The target, a tail assembly chaperone from bacteria (possibly just one domain of it): MSKVIDLGVLVKESLEFVVPNGDKFVIPGNISTIFTMKLSKYQQEIGELEDNEKAINTMKTMVLDILSLDKNQTVDMNYIDTNLDDLRFLKAIIESMMEHIRDISKDPN

The starting binder, a 114-residue nanobody: QVQLQESGGGLVQAGGSLRLSCAASGSIDDILFMGWYRQAPGKQREFVAISFSEGDSAAGSVKGRFTISRDNAKNTVYLQMNSLEPEDTAVYYCNVFTLDGRYWGQGTQVTVSA

Modelled complex:
Amino acid sequence: MSKVIDLGVLVKESLEFVVPNGDKFVIPGNISTIFTMKLSKYQQEIGELEDNEKAINTMKTMVLDILSLDKNQTVDMNYIDTNLDDLRFLKAIIESMMEHIRDISKDPN
Amino acid sequence: QVQLQESGGGLVQAGGSLRLSCAASGSIDDILFMGWYRQAPGKQREFVAISFSEGDSAAGSVKGRFTISRDNAKNTVYLQMNSLEPEDTAVYYCNVFTLDGRYWGQGTQVTVSA
């Protein structure tokens, strides 16, 4: 008899973003440690950039990487600049993603 | 649109601790992140730590000694500074990045004596 550890129970609900143009992005309920570290590096970069335009561009790059987690979608910076060039949208995506990562960690069973 | 009130600076001996506070008021729903920066005499202002509503980060030079935290109910960010060194002597500035731009506090002096 073997002890079974079912890692599938640790996968949480997906996070879905709906863009005003109607597009949808589905972020999985499991996020790699490498990606989580990448988000932390973006936060440090934003802190180191006192120039507002550069900080906003870093936020856009962060959002691009977040939305690229949906393997059924293709997104590039032109998409971000065309459809998500609004600080309220960028803020909402980033904060929701950070909360998603925290919720995955907080509820390990 | 956002007003910042810093406190907690002062004189401390090397190895000591201080806790800085920065309370934000006004258009607080517009805040994207809050942070601490410092400027020593004759040097450029440098990043110390930043806090989003979820998550935070600190500069490598202070990592492990300084901890940023945020009380979202009070719209206040804190900088806990431990194991202070004379090289930490600087004016510490609170900064918030908002939908309307960036706001700076007036600064609070931290002096670490040998």

The site is mostly helical. One side runs from target Q43 through I46, G47 and a loop at L49 and E50 to M59, and the other from L87 to R102. Binder L32, F33, F52 and F97 meet hydrophobic residues such as target I46, I56 and M59, while the nanobody's framework rests against G47, E48 and E50. Both chains are numbered sequentially, with no antibody scheme, and swaps always refer to the binder.

All structures and outcomes here are predicted by a model, and none has been measured. Each variant is built on and compared with the working design, the best one so far.

What does D29E+S57Y+G101W+R102W do across the three CDR loops? It is predicted to weaken binding sharply. The model cannot place this variant reliably. Binder R102 had hydrogen-bonded to target N52 and the backbone of L49 and E50, a network tryptophan is unlikely to reproduce, though any of the four swaps could be responsible.

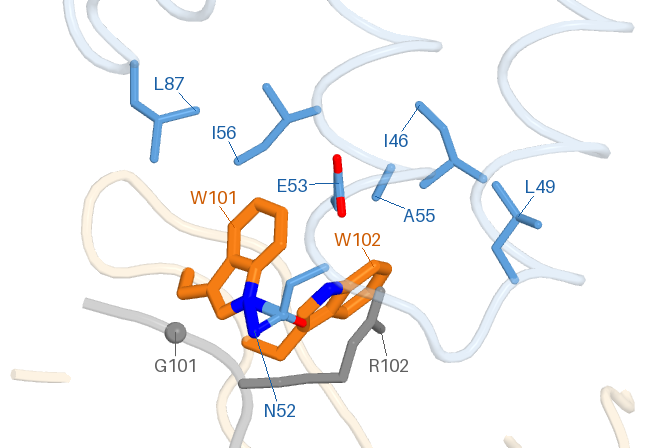
R102W and G101W near target L49, N52 and A55, with old side chains gray, new ones orange and target residues blue. Here and below, any dashes link polar atoms that lie close in one sampled model; the text counts only contacts that most of the models share.

How does A58Y+L99T fare? Predicted binding is improved, and this becomes the working design. In CDR2, binder A58 only grazed target Q44, whereas Y58 hydrogen-bonds to it through the backbone. In CDR3, the smaller, more polar T99 keeps leucine's contacts with target L87 and R88, and binder F97 now reaches target M59. Either swap could account for the gain.

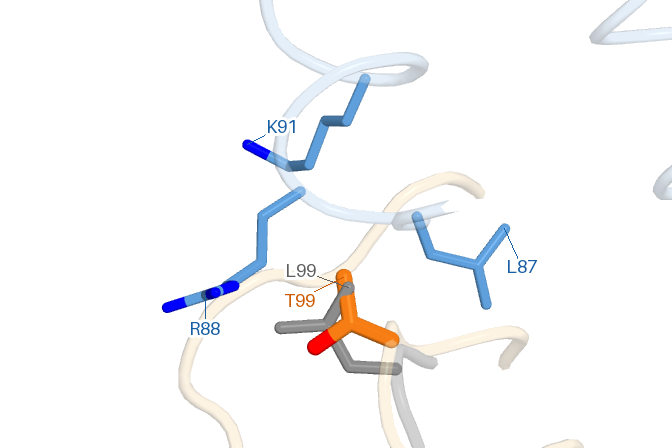
L99T beside target L87, R88 and K91.

What about F33Y+S53L+S57Y+F97M? It ranks far lower, and no dependable pose emerges. Binder F33 lay against target I46, S53 against E95, S57 against Q44, and F97 against N52, I56 and M59. Losing the flat ring at 97 or crowding position 57 might matter, but the effects cannot be separated.

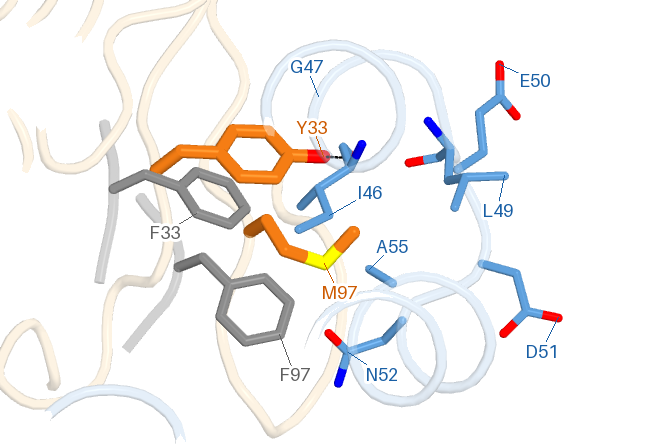
F97M and F33Y near target I46, G47, N52 and A55.

Does S57N+T99D change the picture? It is predicted to impair binding severely. Binder N57 trades serine's packing on target Q44 for a hydrogen bond to S40, and neighboring Y58 loses its bond to Q44. Binder D99 hardly reaches target L87 and R88. Aspartate might seem a natural partner for that arginine, but no salt bridge forms, and a charge is probably a poor neighbor for the leucine.

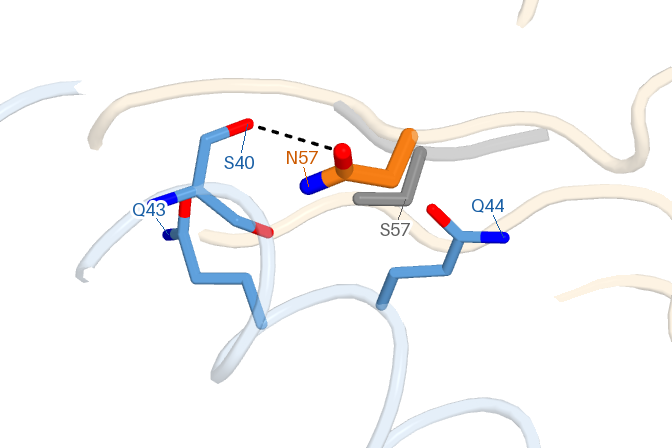
S57N with target S40, Q43 and Q44.

What happens with S53Q+T98L+T99M+R102Q? The variant is far inferior by the score, and its placement is uncertain. Glutamine at binder 102 is shorter than arginine and lacks the charge that suits the acidic surroundings of target E50. That is one plausible cost, alongside a longer side chain at binder 99, where threonine sat against target L87 and R88.

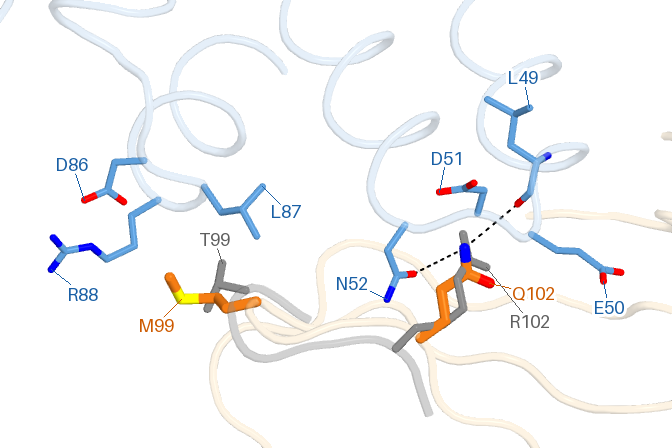
R102Q and T99M near target E50, N52, L87 and R88.

Can leucines stand in for two phenylalanines, as in F33L+F52L? Predicted binding is greatly reduced, with no trustworthy pose. Both rings touched target I46, and binder F52 also met Q43. Leucine is hydrophobic too, so the result suggests that size or shape matters at one or both positions.

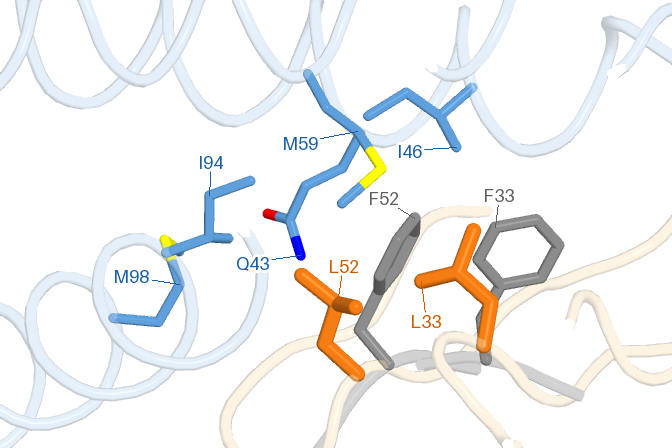
F52L and F33L around target Q43, I46 and M59.

Where does D30H+R102P land? Far below the working design in the ranking, without a settled pose. Binder D30 in CDR1 only brushed target K91, so the likelier cause is the proline. It cannot supply arginine's hydrogen bonds to target L49 and N52, and it constrains the CDR3 backbone.

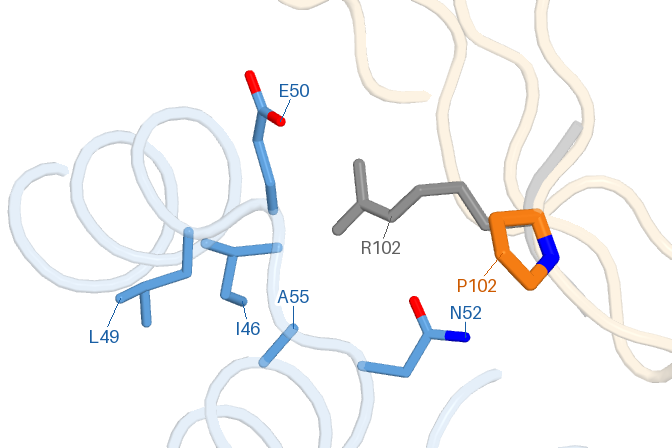
R102P laid onto the earlier design's pose, near target L49, E50 and N52.

What comes of S53L+E54W in CDR2? The pair is predicted to weaken binding greatly. Binder L53 still rests on target E95. Binder W54 contacts target Q43, I94, E95 and M98, but gives up glutamate's packing on E99 and its salt bridge with target R102. Binder S57, F97 and T99 each lose a contact too, so the added bulk may disturb the wider fit.

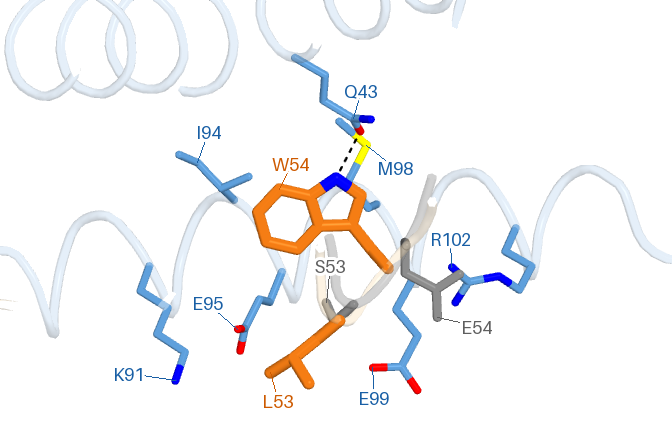
E54W and S53L among target Q43, E95, M98 and R102.

How about F33V+F52Q? It ranks much lower, and the model finds no convincing arrangement. The two rings that covered target I46 become a short branched side chain and a polar one. Glutamine could in principle pair with target Q43, but it would offer the isoleucine little hydrophobic cover.

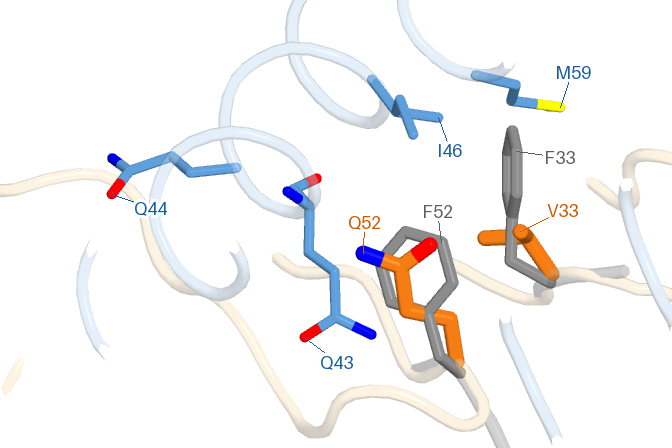
F52Q and F33V laid onto the earlier design's pose, near target Q43 and I46.

What is the effect of F52W+Y58N? Predicted binding is reduced. Binder W52 hydrogen-bonds to target Q43 and reaches beyond I46 to M59, I94 and E95, while N58 loses tyrosine's bond to Q44 and makes no lasting contact. The pose shifts, breaking the salt bridge between framework R45 and target E50. The tryptophan's extra contacts may simply be outweighed by these losses.

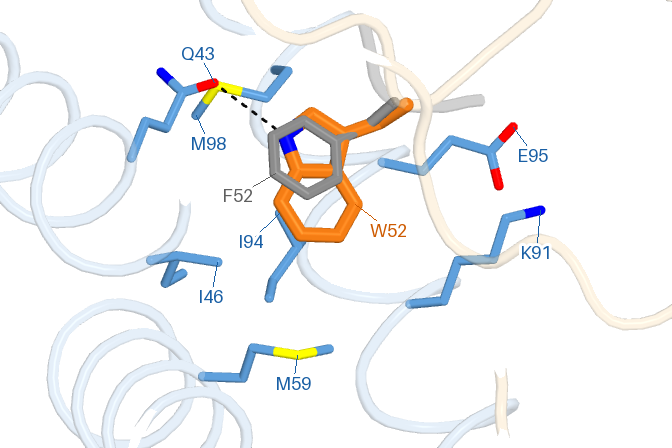
F52W near target Q43, I46, M59 and I94, with the old binder laid onto the new pose.

And two asparagines, F52N+S57N? They are predicted to impair binding heavily, leaving the pose unresolved. A small amide at binder 52 is unlikely to cover target I46 as the ring did. The other swap replaces the serine against target Q44, and it also featured in an earlier low-ranking variant, so both may contribute.

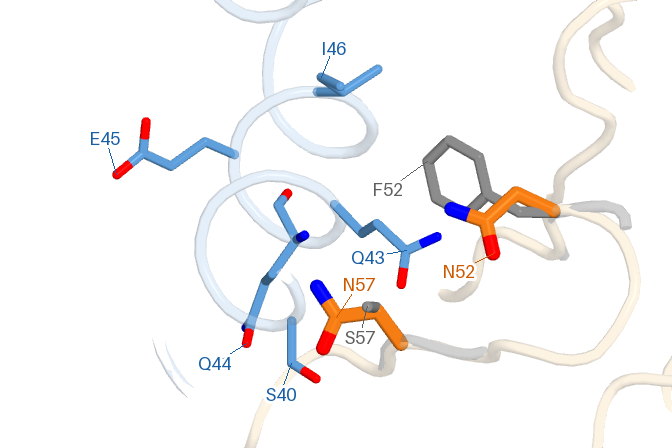
S57N and F52N laid onto the earlier design's pose, near target S40, Q43, Q44 and I46.

What does CDR3 make of F97Y+T98K? The variant is much inferior by the score and cannot be positioned with confidence. Tyrosine adds a hydroxyl to a ring that sat against target N52, I56 and M59, a largely nonpolar spot. Lysine adds a charge where binder T98 skimmed target L87. Either could be costly to bury.

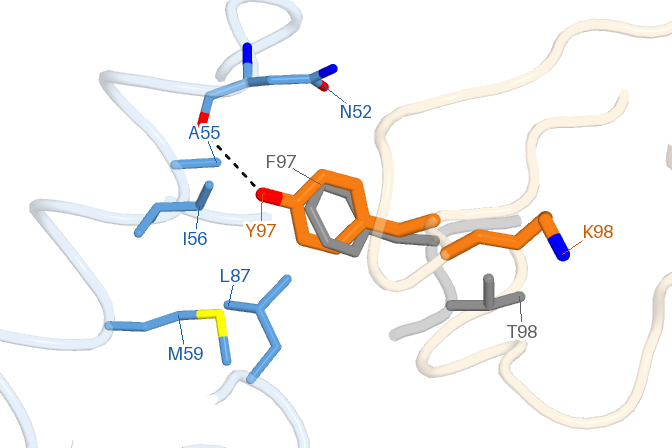
F97Y and T98K near target N52, I56, M59 and L87.

How does I31Q+F33M play out in CDR1? Predicted binding drops steeply. Binder Q31 stays at the fringe of target K91 and E95, as isoleucine did, and M33 touches both I46 and G47. Farther away, binder Y58 loses its bond to target Q44 and F97 leaves M59. A rigid ring at 33 may help hold the interface in shape, though the local contacts do not explain the drop.

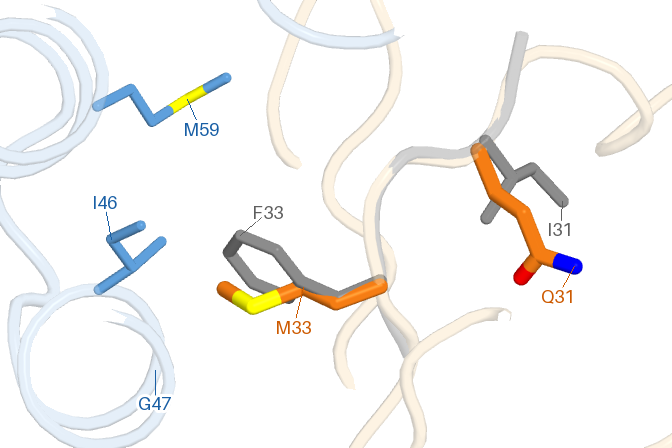
F33M and I31Q, with target I46, G47 and M59.

What happens when the swaps are F52W+S53R? They are predicted to strengthen binding, and both pass into the working design. Binder W52 keeps phenylalanine's contacts with target Q43 and I46 and adds I94, spanning the two sides of the site. Binder R53 forms a salt bridge with target E95, although it sits near the like charge of K91. Since F52W ranked lower when paired with Y58N, its partner swap appears to matter.

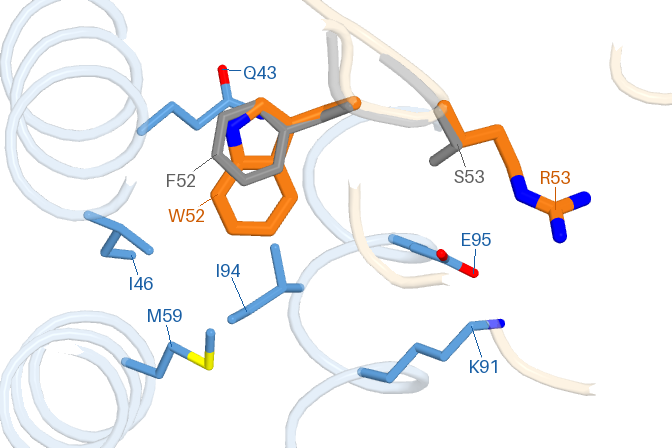
F52W and S53R among target Q43, I46, K91, I94 and E95.

How does D30G+F33Y+R53K+D56I compare? It ranks higher and takes over as the working design. Binder K53 still packs on target E95, but its salt bridge is with E99 and the close approach to K91 is gone, which may relieve repulsion. Binder G30 only grazes target K91, Y33 lightly touches I46, G47 and L49, and position 56 has no steady contact before or after. No one swap can be credited, but tyrosine at 33 is evidently tolerated here.

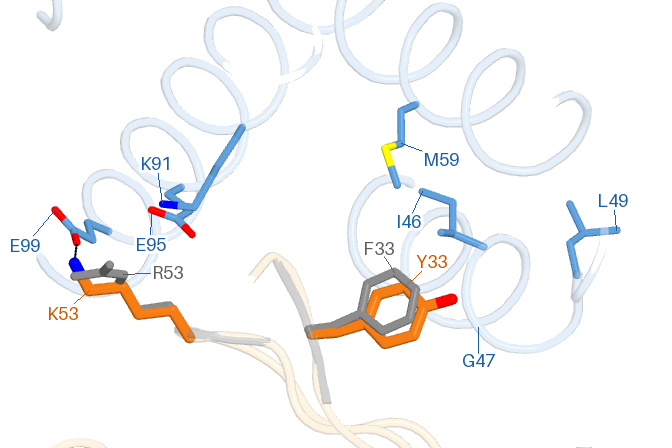
R53K and F33Y near target I46, K91, E95 and E99.

What follows from I50V+F97I? Predicted binding is much reduced, and no reliable pose is found. Binder I50 lay against target G47, and F97 against N52 and M59. Both replacements are hydrophobic but smaller, so they may leave gaps, particularly over a glycine, which has no side chain to meet them halfway.

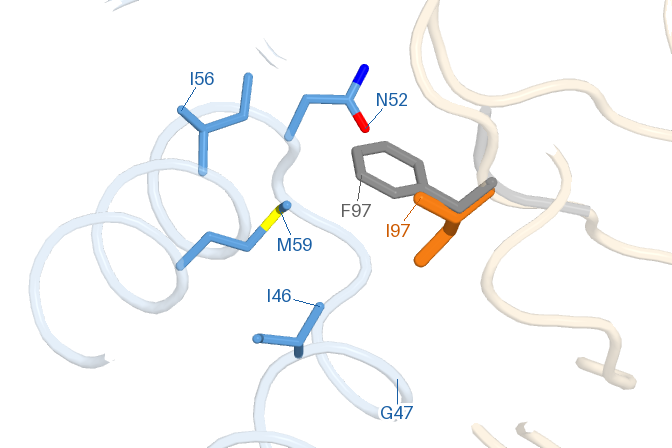
F97I near target N52, I56 and M59.

Where does I28V+E54V+G55P+T99V come out? It is far inferior by the score. Binder V54 loses the salt bridge with target R102, K53 loses its bridge with E99, and S57 its hydrogen bond to Q44. Binder V99 retains target L87 and R88 and adds K91, while position 28 stays out of contact. With the losses clustered in CDR2, a rigid proline replacing flexible G55 is a plausible cause.

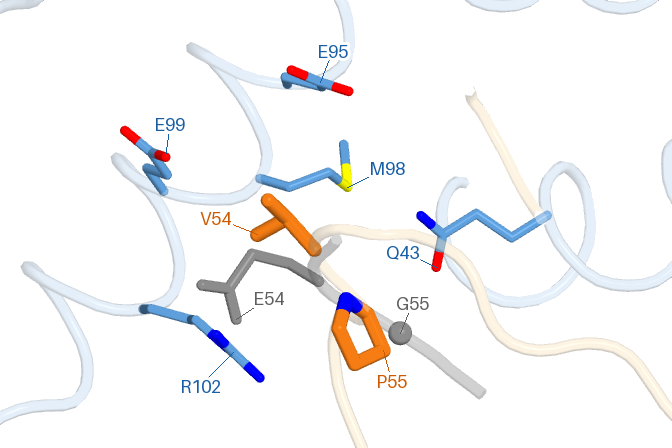
E54V and G55P near target Q43, M98, E99 and R102.

What about G30D+E54V? Predicted binding is essentially unchanged, and the working design stays as it is. Binder D30 just skims target K91, as glycine did. Binder V54 keeps the backbone hydrogen bond to target Q43 and packs on M98, E99 and R102, without the salt bridge. That bridge therefore looks dispensable, and the previous variant's fall probably involved its other swaps.

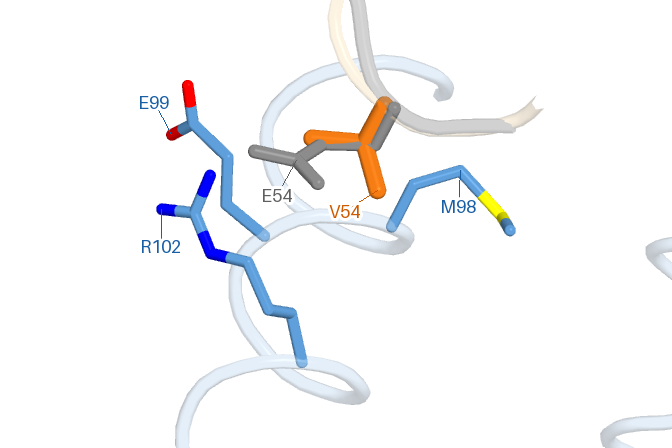
E54V beside target M98, E99 and R102.

The best design overall carries D30G+F33Y+F52W+S53K+D56I+A58Y+L99T relative to the start. It ranks far higher than the starting nanobody, and its predicted interface is confident.

Its sequence: QVQLQESGGGLVQAGGSLRLSCAASGSIDGILYMGWYRQAPGKQREFVAISWKEGISYAGSVKGRFTISRDNAKNTVYLQMNSLEPEDTAVYYCNVFTTDGRYWGQGTQVTVSA

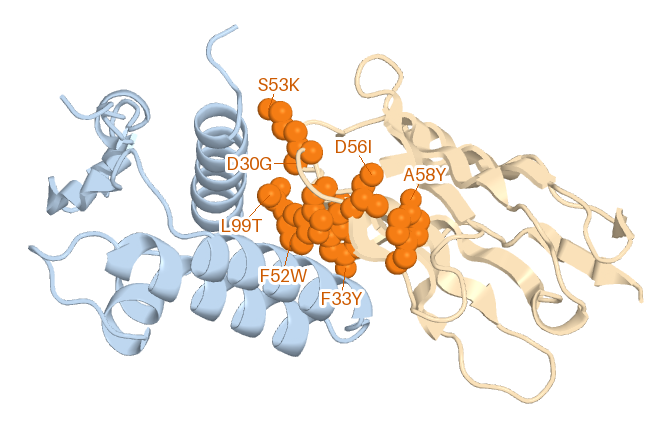
The whole final complex, with the target pale blue, the binder pale orange and side chains that differ from the start as orange spheres.

So what does this target want from a binder? Because the swaps came in groups, the lessons are inferences, but the predictions favor aromatic side chains at the hydrophobic center. That means tryptophan at binder 52 against target Q43, I46 and I94, phenylalanine at 97 against N52 and M59, and phenylalanine or tyrosine at 33 near I46.

Around that center, they favor positive charges facing the target's glutamates: lysine at binder 53 for E95 and E99, and arginines at 45 and 102 for the loop around E50. Serine at binder 57 and tyrosine at 58 hold target Q44, and threonine at 99 suits L87 and R88. Binder 54 accepts glutamate or valine, both of which keep the backbone bond to target Q43. Binder L32 and framework Y37, F47 and W104 also line the interface, though none was varied.

The predictions argue against giving up the rings at binder 33 and 52, replacing F97 or the binder's R102, or enlarging S57. Tryptophan at 54, proline at 55, asparagine at 58 and aspartate at 99 also appear only in lower-ranking variants. Extra contacts at one position are not enough: the favored designs add them while keeping their modelled hold on target Q44 and E50.